Mutating a nanobody against a thiol-disulfide isomerase and thioredoxin from Paenibacillus popilliae

The site on this target posed a mixed chemical problem. Its strands placed glutamates, which are costly to bury without a polar partner, among aliphatic and aromatic side chains that favor exclusion of water. The binder, a nanobody, had to accommodate both. All structures and binding effects described here were computed, and none was measured in a laboratory.

Target sequence: MILPKFMIQGGDVMSQDSYSEFLEALSMNREIEFTYNGTLYALVYHQEGWCLVNRNATLSKYYNDNLKLLELEIDGHTIKELLKNNKITIEVIF

Starting nanobody: QVQLVETGGGLVQPGGSLRLSCTASGFIFSIRDMTWYRQAPGKQRELVAVISSSGGDTNYTDSVRGRFTISRDNTKNMVYLQMNSLKPEDTAVYYCNVVGHNSWGQGTQVTVSS

A model of the two together, with the target as the first chain:
Amino acid sequence: MILPKFMIQGGDVMSQDSYSEFLEALSMNREIEFTYNGTLYALVYHQEGWCLVNRNATLSKYYNDNLKLLELEIDGHTIKELLKNNKITIEVIF
Amino acid sequence: QVQLVETGGGLVQPGGSLRLSCTASGFIFSIRDMTWYRQAPGKQRELVAVISSSGGDTNYTDSVRGRFTISRDNTKNMVYLQMNSLKPEDTAVYYCNVVGHNSWGQGTQVTVSS
């Protein structure tokens, strides 16, 4: 069923559609491209595992468990935090 | 969000040539494999050509092999389809896409008329 667009958890407003969509995609091992502060990033499966990239470079180690990517930081904030604070726009899920 | 804009179609005589262009945005172009598809009236959309993210590997459906060339320019976020020795059976709307992506642009009409 469709969940409300906005939820309040722990005093924060959170977009249920974006956060749920991101987590669902990772659970299905789909690659995600998203924008944060005008910069495009991707969570992708490379030969050695999952990693975070931008247009120019691989930005992280490789992980077998793509949920570990949520703990990676951009500008001192984890991707999970950025999602919860509505700072990430999902551009495409492959 | 992925945006794909196809241009370069038109009316051409059999044996002629056209070059199609695709401008892509909304994703990291340089890491994605790109495709051209076509759809003739009353038929299912069919794959025409594919090109790897680096441009180093290509493949083609049998009916266009040797006549069509897919290429890309990662600095401009563009994919091209050079179509030579065109035949009436090449008449279709042509679409570019990203491998694994299921939404389509408007496409560009190619009509080969004797």

Residues are numbered sequentially along each chain, without an antibody numbering scheme, and mutations always refer to the binder. Initially, binder Ile28 and Arg32 in the CDR1 loop met the target around its Glu33. In the framework, the Gln1 backbone hydrogen-bonded to target Glu91 and Val2 rested on target Val92, while CDR3 residue Val98 lay against target Phe94. Each round was built on, and compared with, the best design so far, called the working design.

1. I28N and R32E altered CDR1. Ile28 had packed against target Glu33, Leu40, Tyr41, Asn54 and Arg55, its backbone hydrogen-bonding to Glu33; Arg32 had formed salt bridges with target Glu31 and Glu33 and rested on Phe94. Predicted binding fell sharply. No reliable pose emerged, plausibly because Asn offered less nonpolar surface and Glu faced like charges.

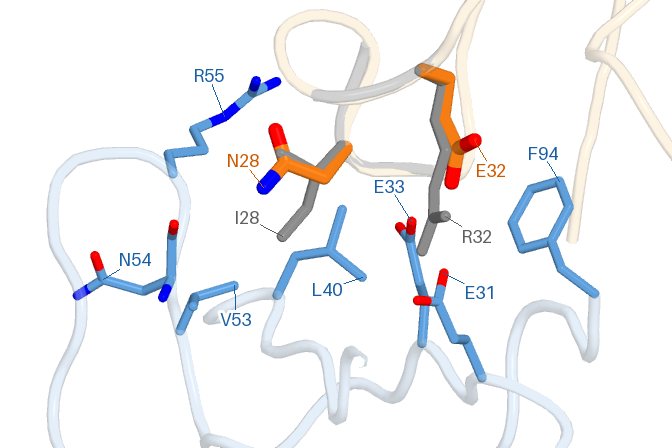
I28N and R32E overlaid on the earlier pose near target Glu31, Glu33 and Leu40, with old side chains gray, new ones orange and target residues blue. Dashes in these pictures mark polar contacts in a single prediction; only those that persist from model to model count as bonds in the text.

2. I28F replaced the isoleucine lying against target Leu40 and Tyr41, and G100P a CDR3 glycine that grazed target Phe94. The variant was predicted to be a much weaker binder. Its placement was uncertain; the ring may have crowded the site, or proline restricted the loop.

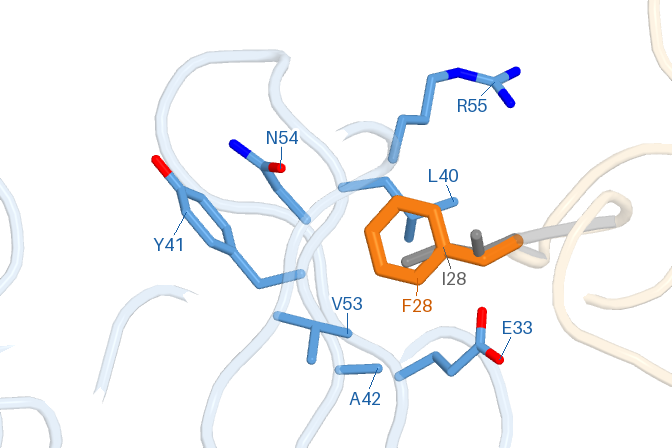
I28F overlaid on the earlier pose near target Leu40, Tyr41 and Arg55.

3. F27W and I31L changed lightly engaged CDR1 residues: Phe27 had brushed target Glu33, Leu40, Val92 and Phe94, and Ile31 target Glu33, Ala42, Val44 and Val53. Modelling suggested much looser binding. No dependable complex resulted, which such faint original contacts did not readily explain.

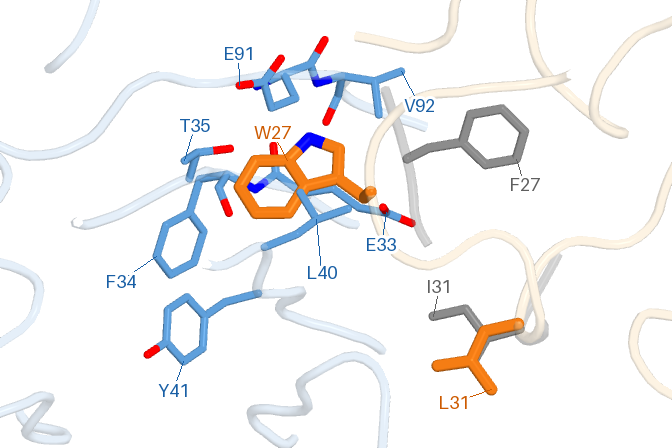
F27W and I31L overlaid on the earlier pose near target Glu33, Leu40 and Val92.

4. I28Y and R32H put rings at the positions contacting target Leu40 and the Glu31/Glu33 pair, respectively. The model indicated a greatly weakened interface. The pose was unresolved; histidine, short and mostly neutral, was probably a poor substitute for arginine, and tyrosine may have been too bulky.

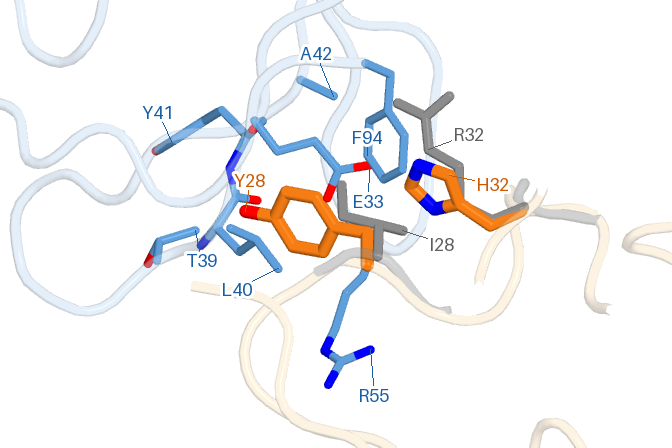
I28Y and R32H overlaid on the earlier pose near target Glu33, Leu40 and Phe94.

5. I28H and I31L replaced the isoleucines beside target Leu40 and Val44, respectively. Computed binding dropped steeply. The nanobody could not be placed with confidence, perhaps because both mutations removed a β-branched shape that suited this surface.

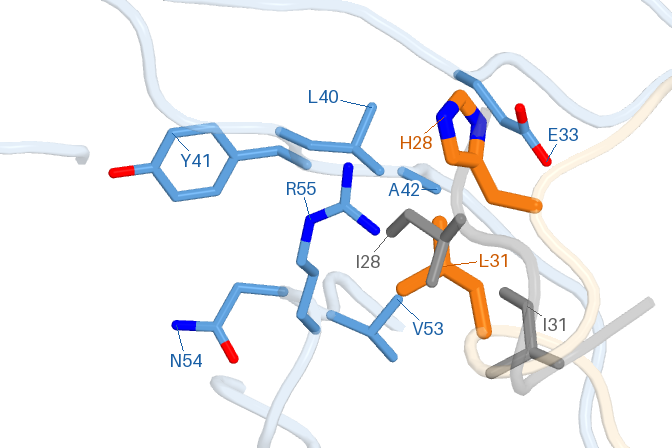
I28H and I31L near target Glu33, Leu40 and Val53.

6. G26S changed a CDR1 glycine skimming target Glu91 and Val92, and H101I a CDR3 histidine skimming Val92 and Phe94. This variant was the weaker predicted binder. Ile101 packed on target Phe94 and Ser26 grazed Leu40 and Glu91, so contacts gave no clear reason, although losing glycine might have strained CDR1.

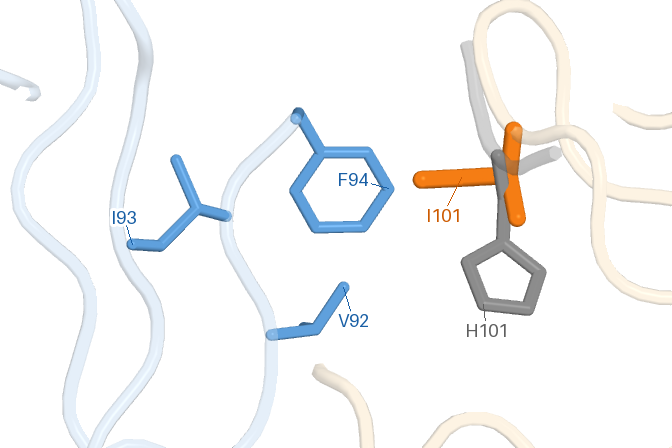
H101I near target Val92, Ile93 and Phe94.

7. V99Q and H101N introduced amides into CDR3, where both old residues had lightly touched target Phe94, and His101 also Val92. The modelled complex suggested tighter binding, and both mutations entered the working design. Asn101 now packed on Phe94, while Gln99 remained marginal. Amides may have suited a partly exposed edge, but neither was tested alone.

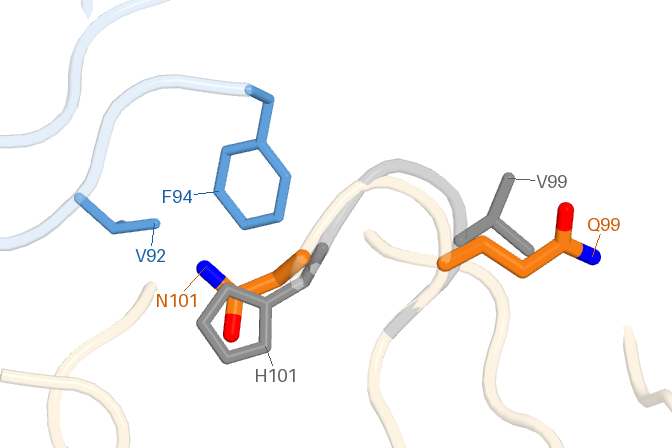
V99Q and H101N near target Val92 and Phe94.

8. R32G removed the side chain bridging target Glu31 and Glu33, and G100E added an acid where glycine had grazed target Phe94. The modelled interface weakened severely. No credible pose remained, consistent with losing a positive charge and adding a negative one near an acidic patch.

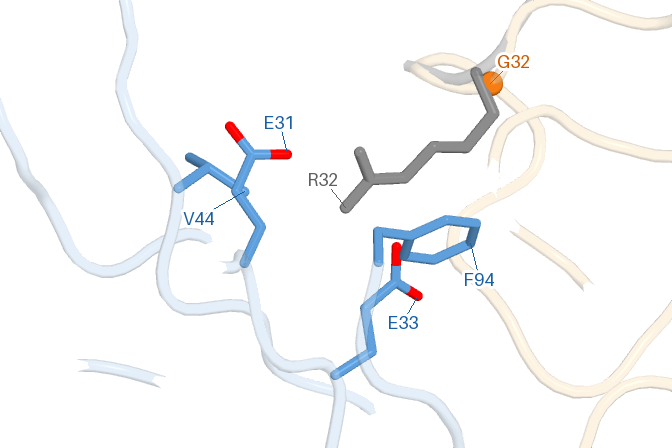
R32G overlaid on the earlier pose near target Glu31, Glu33 and Phe94.

9. G100S and N102T placed hydroxyls in CDR3, where Gly100 had brushed target Phe94 and Asn102 had made no lasting contact. Predicted binding rose, and both were carried forward. Neither new residue touched the target consistently, but Gln99 now packed on Phe94, suggesting an indirect effect on loop shape.

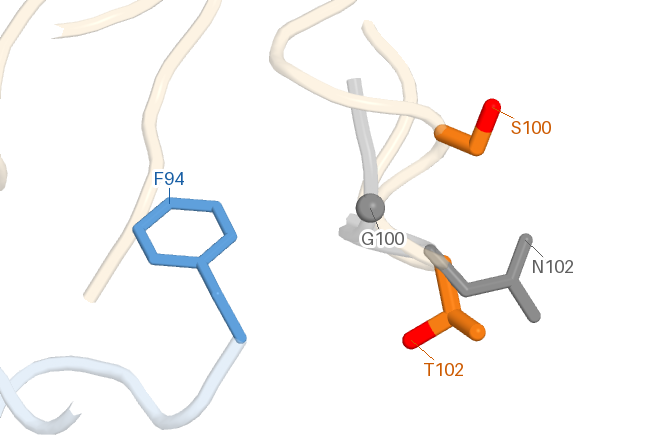
G100S and N102T near target Phe94.

10. I31V and N101S shortened residues that lightly touched the target, the first at Glu33, Ala42, Val44 and Val53, the second at Val92 and Phe94. The variant was predicted to be about as strong as the working design, which was retained. Both new residues touched less. The Phe27 backbone gained a hydrogen bond to target Arg55 and Ile28 packed on Ala42, but Gln1 lost its bond to Glu91, possibly offsetting those gains.

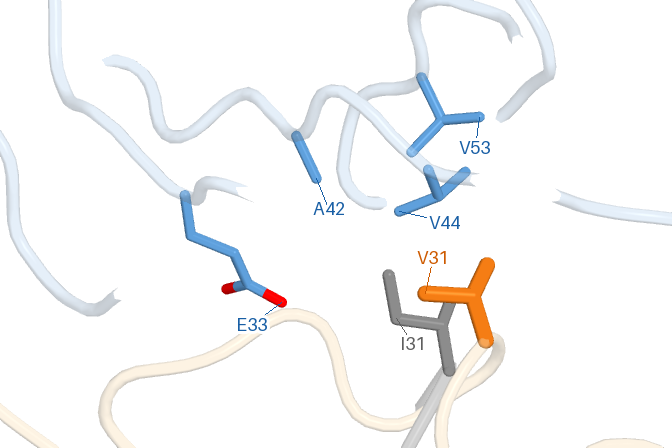
I31V near target Ala42, Val44 and Val53.

11. F27Y added a hydroxyl to the ring brushing target Glu33, Leu40, Arg55 and Val92, while S52D changed a CDR2 serine without steady target contact. Modelling suggested tighter binding, and both joined the working design. Tyr27 kept the same light contacts and Asp52 made no stable ones, leaving the gain unexplained.

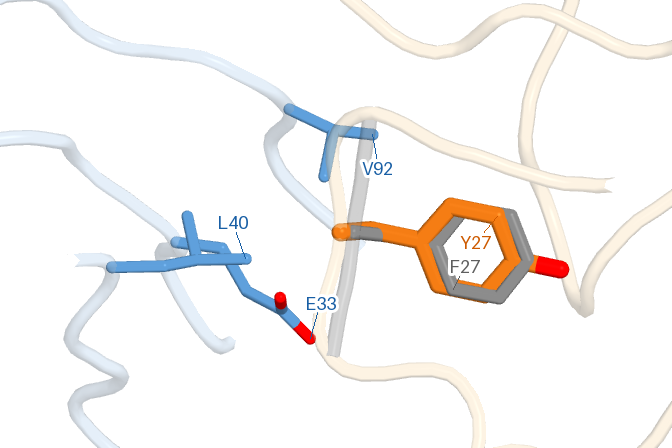
F27Y near target Glu33, Leu40 and Val92.

12. I28L substituted an isomer against target Leu40 and Tyr41, and R32Y replaced the partner of target Glu31 and Glu33. The model indicated a far weaker interface. No pose was well defined. Leucine preserved hydrophobicity, but tyrosine could not form salt bridges, which may have sufficed to explain the loss.

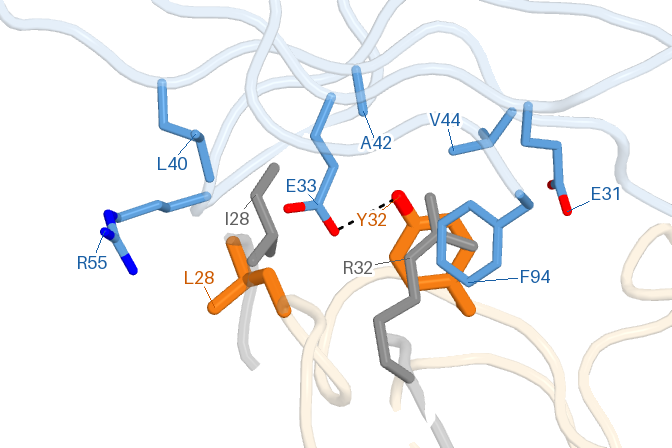
I28L and R32Y near target Glu31, Glu33 and Leu40.

13. R32V and S100F introduced nonpolar side chains in place of the salt-bridging arginine and a serine then grazing target Ile93 and Phe94. Expected binding declined sharply. The binding mode was uncertain; valine presumably left the target glutamates uncompensated, and phenylalanine may have crowded CDR3.

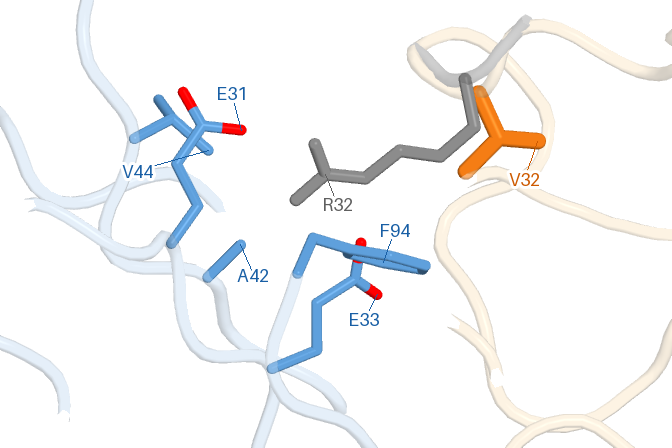
R32V overlaid on the earlier pose near target Glu31, Glu33 and Phe94.

14. Y27R replaced the ring near target Glu33, Leu40, Arg55 and Val92, and N101S the amide near Val92 and Phe94. The variant was a far weaker predicted binder. It lacked a trustworthy pose. Since N101S had been tolerated in round 10, suspicion fell on Arg27, which gave up the ring and brought positive charge near target Arg55.

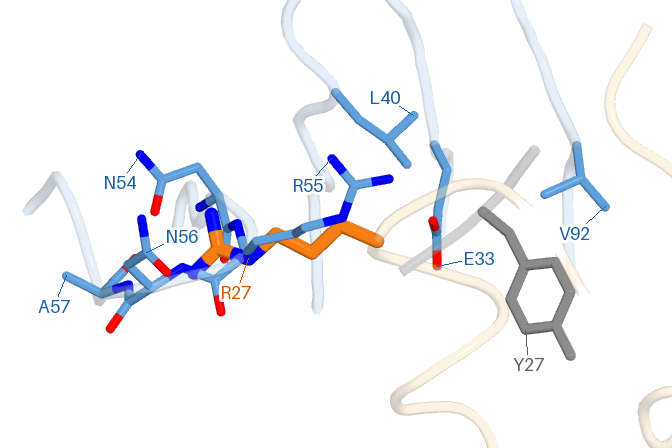
Y27R overlaid on the earlier pose near target Glu33, Leu40 and Arg55.

15. R32K kept the charge facing target Glu31 and Glu33, while S100G restored glycine beside target Ile93 and Phe94. The model suggested markedly looser binding. No convincing pose was found. Earlier designs had accommodated Gly100, so lysine probably lacked the reach and flat, hydrogen-bonding guanidinium group needed here.

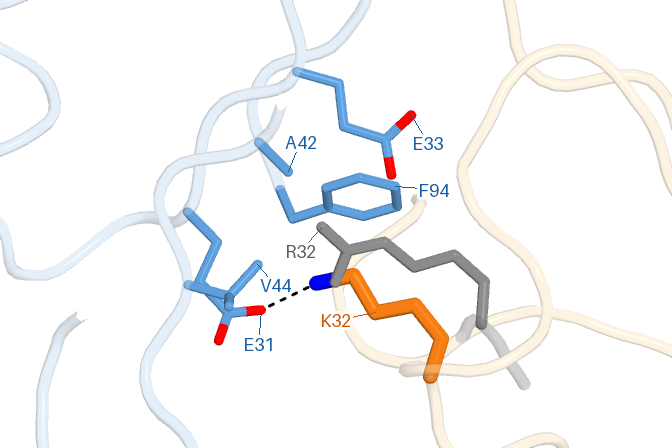
R32K near target Glu31, Glu33 and Phe94.

16. G26N and Y27W enlarged neighbors that had brushed target Leu40, with Gly26 also near Glu91 and Tyr27 near Glu33, Arg55 and Val92. The computed interface was greatly weakened. Placement was again unreliable, perhaps because this stretch of CDR1 had little spare room.

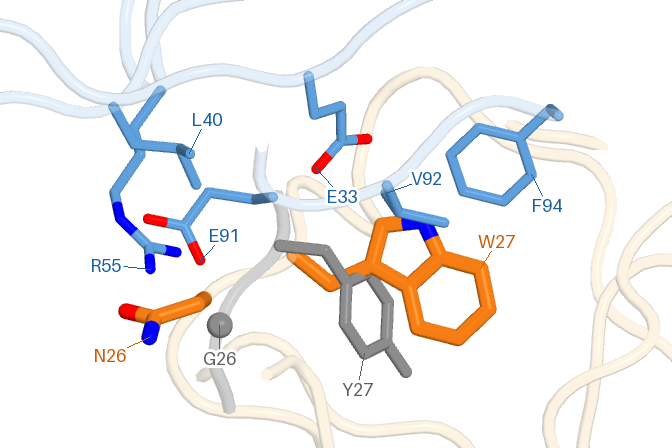
G26N and Y27W near target Leu40, Glu91 and Val92.

17. I31V trimmed the residue skimming target Glu33, Ala42, Val44 and Val53, and V98P replaced the valine resting on target Phe94. Predicted binding fell steeply. The pose shifted: Val31 packed on target Val53, and Tyr27, Pro98 and Ser100 on Phe94. However, the Gln1–Glu91 hydrogen bond, the Arg32–Glu33 salt bridge and Gln99's packing disappeared. With I31V tolerated in round 10, backbone distortion by proline was the likelier cause.

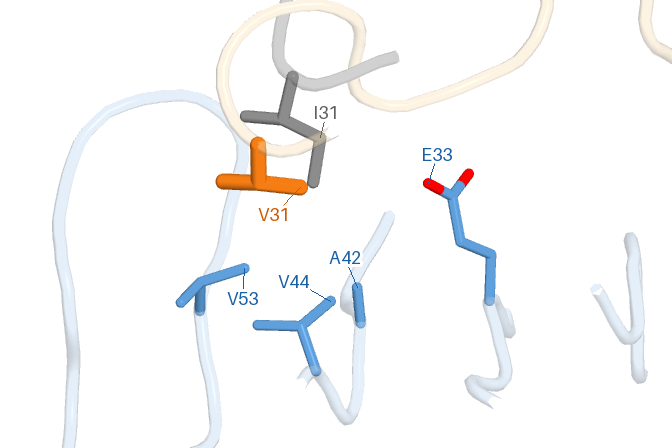
I31V near target Ala42, Val44 and Val53.

18. Y27W and I28W placed tryptophans where tyrosine had grazed, and isoleucine had packed against, target Glu33, Leu40 and Arg55. The variant was predicted to bind far more weakly. No pose could be assigned confidently, plausibly because the adjacent indoles exceeded the available space.

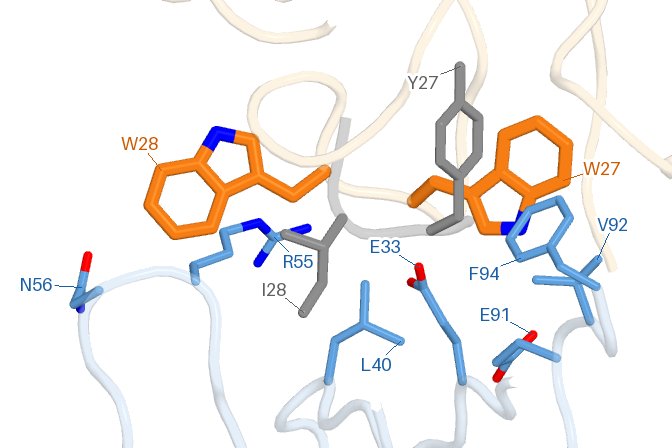
Y27W and I28W overlaid on the earlier pose near target Glu33, Leu40 and Arg55.

The best design was that of round 11, carrying F27Y, S52D, V99Q, G100S, H101N and N102T. It had a confidently modelled interface and was predicted to bind far better than the starting nanobody.

Final nanobody: QVQLVETGGGLVQPGGSLRLSCTASGYIFSIRDMTWYRQAPGKQRELVAVIDSSGGDTNYTDSVRGRFTISRDNTKNMVYLQMNSLKPEDTAVYYCNVQSNTSWGQGTQVTVSS

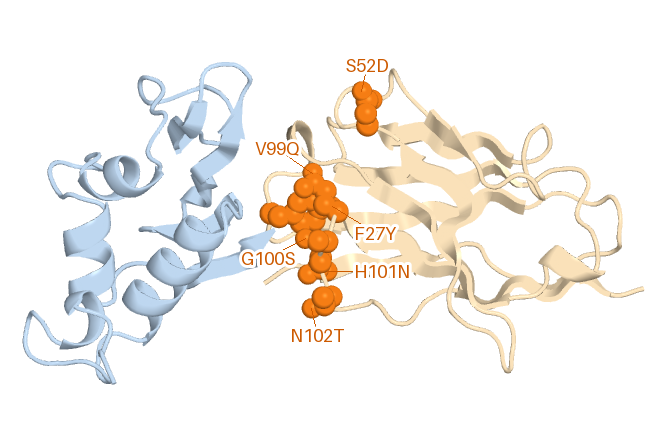
The final complex, with the target pale blue, the binder pale orange and side chains differing from the start shown as orange spheres.

Overall, the predictions favored a compact, branched isoleucine at binder position 28, against target Leu40 and Tyr41, and arginine at 32, engaging Glu31, Glu33 and Phe94. Every variant replacing either fared far worse, even with leucine or lysine, although each also carried a second mutation. Binder Gln1 and Val2, never varied, supplied a backbone hydrogen bond to target Glu91 and nonpolar packing on Val92, while Val98 and Gln99 covered Phe94.

Around these anchors, the predictions favored tyrosine at 27, obtained together with Asp52, and uncharged polar residues at 99 to 102. Subject to the same caveat about paired mutations, they argued against tryptophan or arginine at 27, replacing Gly26, leucine at 31, proline at 98 or 100, and acidic or bulky residues at 100. Added packing on target Phe94 did not by itself ensure better predicted binding.